# Fitting a helical minibinder to a sigma-24 surface

The site poses a problem of mixed chemistry: leucines and alanines lie among glutamates and arginines, so a binder must cover nonpolar surface while accommodating the charges beside it. The target was RNA polymerase subunit sigma-24 from *Ferroacidibacillus organovorans*, possibly just one domain of it, and the binder was a 65-residue miniprotein.

Target sequence: MDGARYDDPALLELVERAMRGEQNAISDLIRTSARLAYPVAYGILQNRHDAEDAVSEAMYKVIKNLHRVETSAAYRGWLTTLTSRTAIDLSRRRARRQAREEVHEHVPETQAHDTDASDRLALREALAELTPEHRAVLLLRERDGYDYKEISVMLQLPLGTVKSRLAYARKALEKQLEIPLNE

Starting binder: MPYENLTPEEKRILEKYERLMKKAENPLEELLVLIDMARAFKKVNPEIAREVLEEAKEVLRRLFS

All structures and outcomes here were computed, with each effect derived by comparing predicted interfaces, and none was measured. Each trial changed the best design so far, called the template.

## Trial 1: E29→N and R39→K

Upon E29→N and R39→K, the complex was predicted to form far less readily. In the binder's second helix, E29 had grazed target R143, and R39 had hydrogen-bonded to target Q176. Lysine keeps arginine's charge but has less reach and fewer donors. The variant could not be placed reliably, so neither change could be singled out.

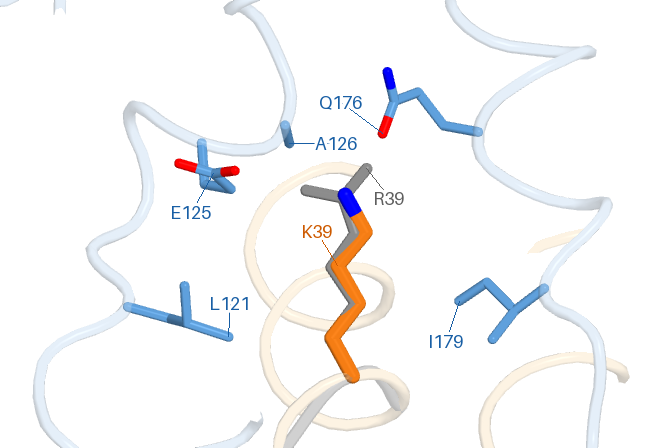
R39→K overlaid on the template's pose near target E125 and Q176, with the old side chain gray, the new one orange and target residues blue. Only one of the repeated predictions is pictured each time, with dashes for its possible hydrogen bonds; the text counts only contacts that most of the models share.

## Trial 2: E29→W and I35→T

With E29→W and I35→T on the binder, predicted affinity decreased sharply. I35, also in helix 2, had rested against target Q176 and L177. Threonine offers less nonpolar surface there, while tryptophan adds considerable bulk near target R143. Either could have mattered, and no dependable pose emerged.

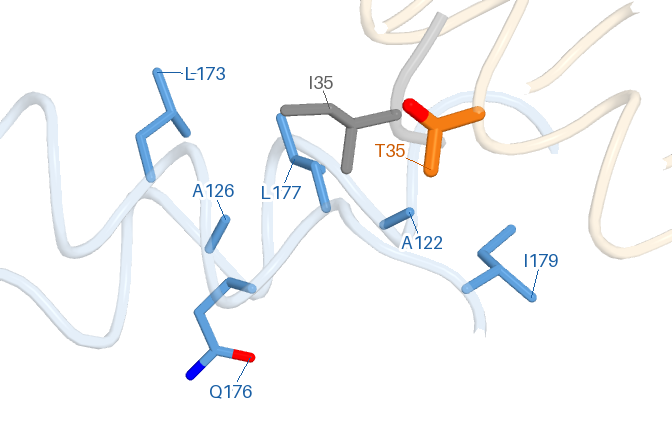
I35→T with target L173, Q176 and L177.

## Trial 3: L32→D

Were L32→D adopted, the target was expected to be held more weakly. This helix 2 leucine had covered target A126 and L127. The aspartate instead lay against target L121, A122 and L123, hydrogen-bonding to the backbone of the last two. The binder shifted, gaining some contacts but losing those of its L28 with target L138 and its K42 with target I179. The new bonds apparently did not repay putting a charge on a hydrophobic patch.

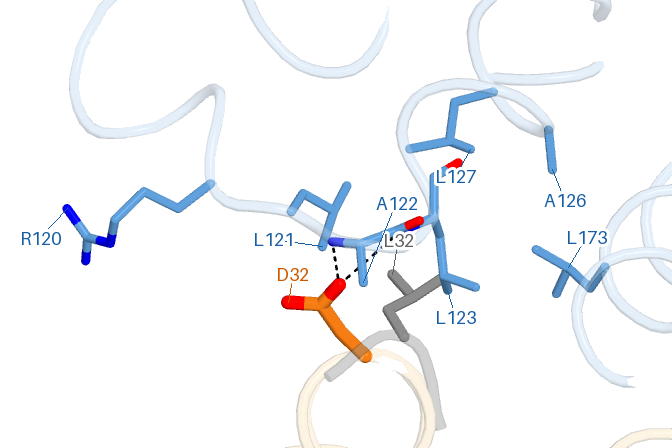
L32→D with target A122, L123, A126 and L127.

## Trial 4: K57→E

Set against the template, the K57→E variant was inferior in predicted binding. Both side chains touched target L177 from helix 3, so the contacts did not explain the difference. A negative charge may be unwelcome facing a target helix that carries E174.

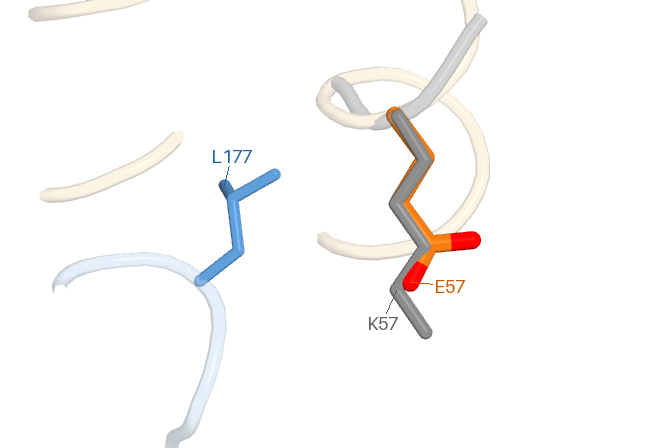
K57→E with target L177.

## Trial 5: L28→M and K57→D

After L28→M and K57→D, the modelled complex formed much less readily. L28, early in helix 2, had sat against target L138 and E142, and K57 against target L177. Methionine is more flexible than leucine, and aspartate repeated the charge reversal with a shorter side chain. With the pose unresolved, their effects could not be separated.

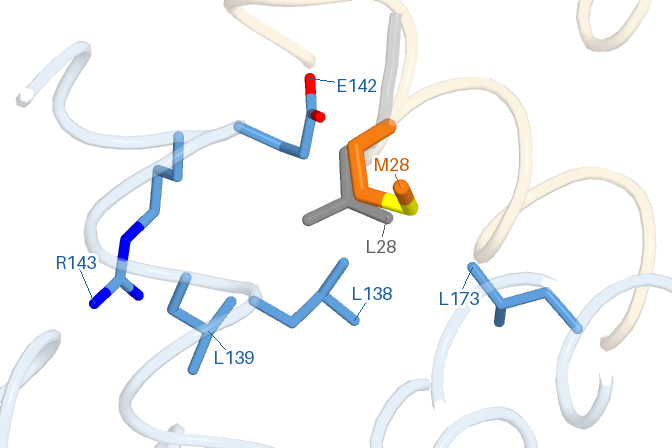
L28→M overlaid on the template's pose, with target L138 and E142.

## Trial 6: R39→E and R50→L

The variant carrying R39→E and R50→L showed a large decrease in computed affinity and had no trustworthy pose. Binder R39 had bonded to target Q176, and R50 in helix 3 had lain along target L181. Glutamate cannot donate hydrogen bonds as arginine does, and the pair also made the binder more negative, another possible cause.

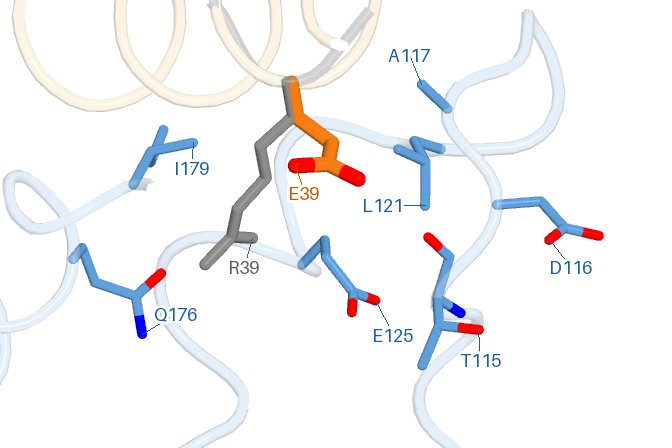
R39→E overlaid on the template's pose, with target E125, Q176 and I179.

## Trial 7: R50→A

With R50→A in place, the binder was predicted to hold the target more weakly. Arginine had made substantial contact with L181 in the target's C-terminal tail, whereas alanine only brushed it. This suggested that arginine's long aliphatic stem served as packing surface.

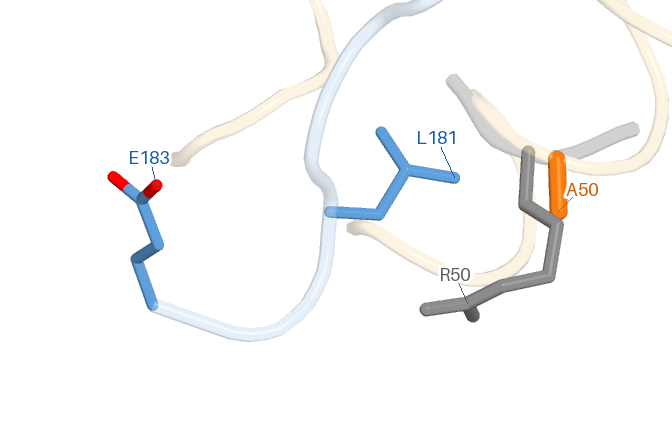
R50→A with target L181 and E183.

## Trial 8: I35→S and D36→M

Compared with the template, the variant with I35→S and D36→M was far inferior in modelled binding. Serine removed most of the side chain that had met target Q176 and L177. Methionine could not reproduce the hydrogen bond from binder D36 to the backbone of target L123. Both explanations were plausible, but the placement was too uncertain to choose between them.

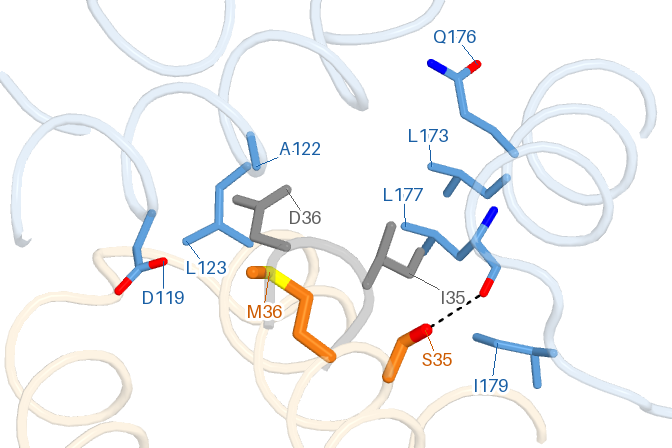
I35→S and D36→M with target A122, L123, Q176 and L177.

## Trial 9: L60→F

Upon L60→F, the complex was predicted to form more readily. From helix 3, leucine had contacted target E174 and L177. Phenylalanine kept both and reached L173, probably because its broad ring filled the space better. Binder D36 gained a hydrogen bond to the backbone of target A126, while binder L31 and L63 lost touch with target L173 and E142, respectively. This variant became the template.

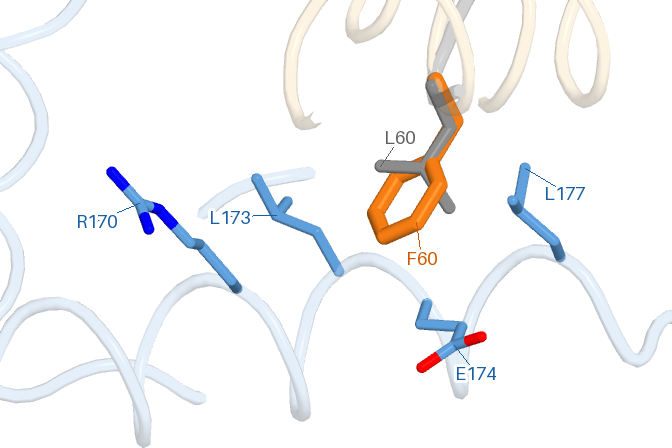
L60→F with target R170, L173, E174 and L177.

## Trial 10: L28→M and L32→V

With L28→M and L32→V, predicted affinity fell steeply. Methionine kept target L138 and E142 and added L173. Valine kept target L123 and A126 but no longer reached L127. Losing that contact would fit the L32→D result, although L28→M had also appeared in trial 5, and neither change was tested alone.

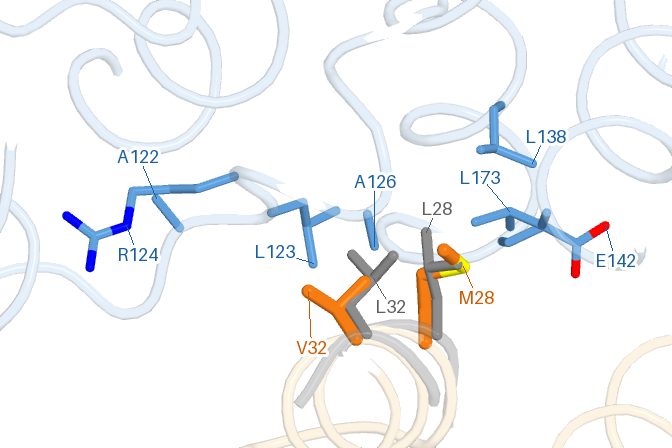
L28→M and L32→V with target L123, A126, L138, E142 and L173.

## Trial 11: D36→H and A56→P

Were D36→H and A56→P adopted, the expected hold on the target would be much weaker. Binder D36 had bonded to the backbone of target A126, close to the like charge of E125, and binder A56 had skimmed target L177. Histidine might crowd the first site, and proline would likely disrupt helix 3. No reliable pose was available to settle it.

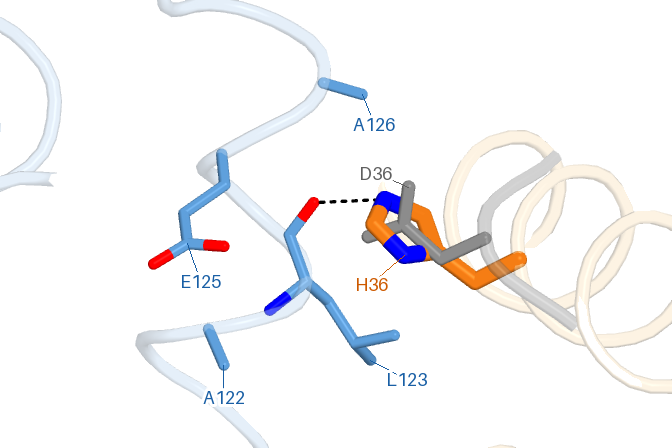
D36→H with target A122, L123, E125 and A126.

## Trial 12: K43→Y and R50→V

Against the template, the variant with K43→Y and R50→V was inferior in computed binding. Binder position 43 made no consistent target contact as either residue, and valine still met target L181. Binder R39 exchanged a hydrogen bond to the backbone of target E125 for contact with I179, which binder L53 lost. These rearrangements could not be assigned to either change.

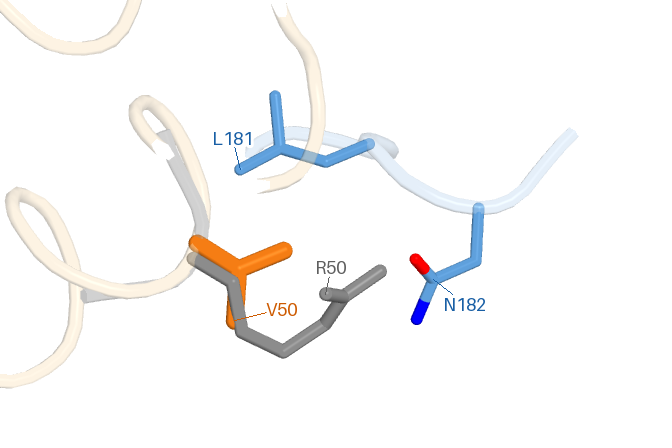
R50→V with target L181 and N182.

## Trial 13: L20→F and N26→F

Following L20→F and N26→F, the modelled complex formed more readily. In helix 1, the contact at position 20 moved from target D119 to A122. In the following loop, F26 kept asparagine's contact with target R143 and added L139. An aromatic ring can lie against both leucine and arginine, which may have helped, but the gain belonged to the pair. Both were carried forward.

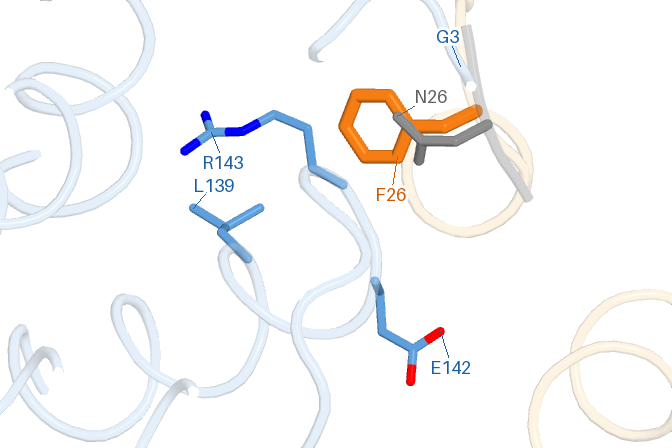
N26→F with target L139, E142 and R143.

## Trial 14: K42→A and P46→K

With K42→A and P46→K on the binder, predicted affinity increased. K42 in helix 2 had contacted target I179, P180 and L181 and bonded to the P180 backbone, while alanine only grazed I179 and L181. In helix 3, K46 settled against L181, which proline had scarcely reached. Lysine's stem may have compensated for the lost contacts, though neither change was isolated. Both entered the template.

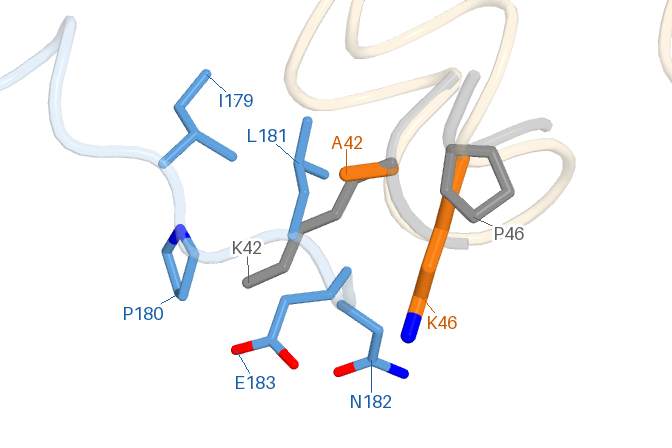
K42→A and P46→K with target I179, P180 and L181.

## Trial 15: D36→A

Were D36→A adopted, the target was expected to be held about equally tightly. Alanine kept target A122 but gave up E125 and A126, including the backbone hydrogen bond, and binder F20 lost contact with A122. Relief of repulsion from target E125 may have offset these losses. The template kept D36.

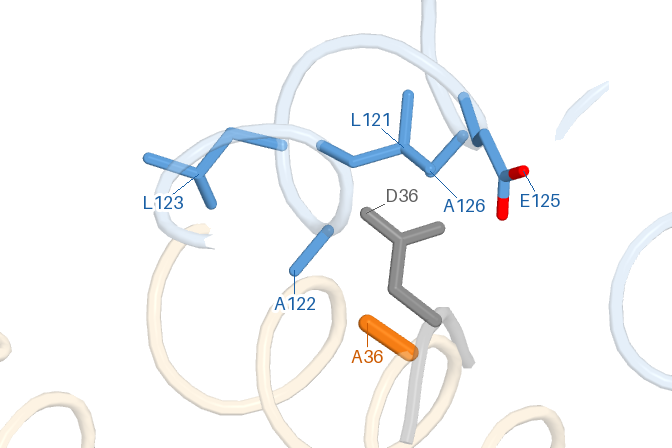
D36→A with target A122, E125 and A126.

## Trial 16: R50→V

Set against the template, R50→V alone was far inferior in predicted binding. Valine still contacted target L181, and binder K46 even gained a hydrogen bond to that residue's backbone, so the contacts did not account for the drop. Arginine's length, its charge near target E183, or its greater helix propensity could have mattered.

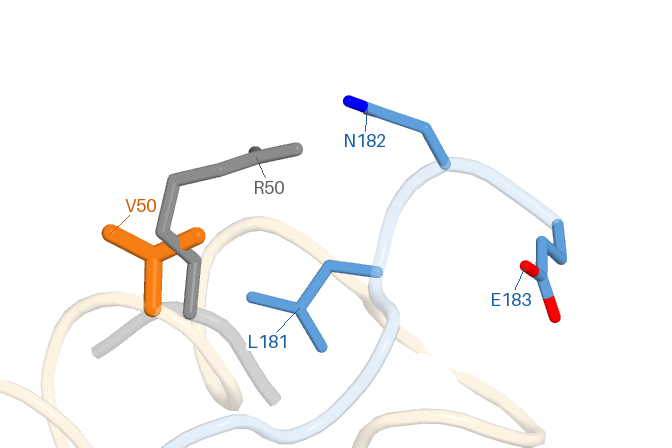
R50→V with target L181, N182 and E183.

## Trial 17: E30→A and A56→G

Upon E30→A and A56→G, the complex was predicted to form less readily. Binder position 30 stayed out of regular contact, and position 56 still only brushed target L177. Elsewhere, binder L31, I35 and F60 gained contacts, while F20, L32 and F64 lost target A122, L123 and L173, respectively. Glycine may have loosened helix 3, but it was not tested separately.

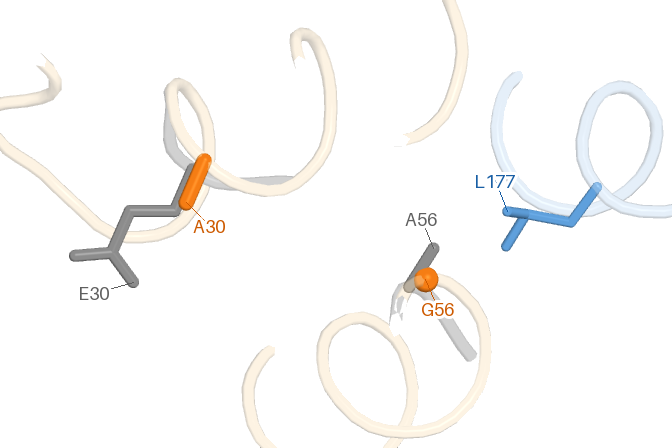
E30→A and A56→G with target L177.

## What this target wants from a binder

The best design came from trial 14 and carried L20→F, N26→F, K42→A, P46→K and L60→F. Its interface was modelled with confidence, and its predicted binding was far better than the starting design's.

Final binder: MPYENLTPEEKRILEKYERFMKKAEFPLEELLVLIDMARAFAKVNKEIAREVLEEAKEVFRRLFS

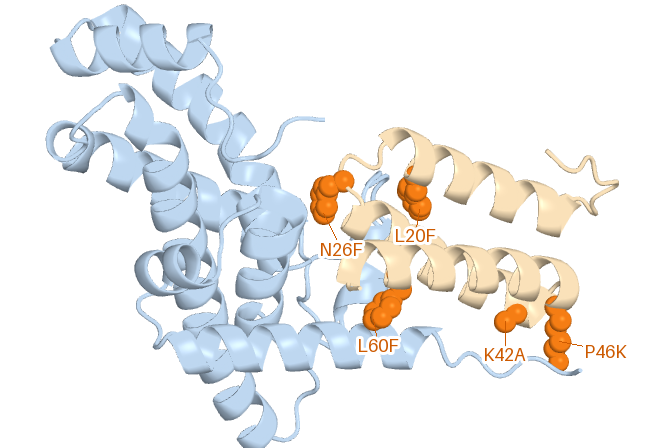
The final complex, with the target pale blue, the binder pale orange and the side chains that differ from the start as orange spheres.

The predictions favored large hydrophobic side chains at the center: binder L32 against target L123, A126 and L127, and binder F60 against target L173, E174 and L177. Binder L28, I35 and F64 extended this surface, though their individual contributions were not established. Phenylalanines at binder positions 20 and 26 were favored as a pair.

At the edges, the predictions favored long, basic side chains: binder R50 along target L181, binder K57 beside target L177, and K46 when accompanied by A42. Binder R39 bonded to target Q176, but was only ever replaced alongside another change. Position 36 accepted aspartate or alanine.

The predictions argued against acidic residues at binder positions 32 and 57 and against shortening R50. More tentatively, because the evidence came from paired changes, they disfavored small polar residues at position 35 and proline or glycine at position 56.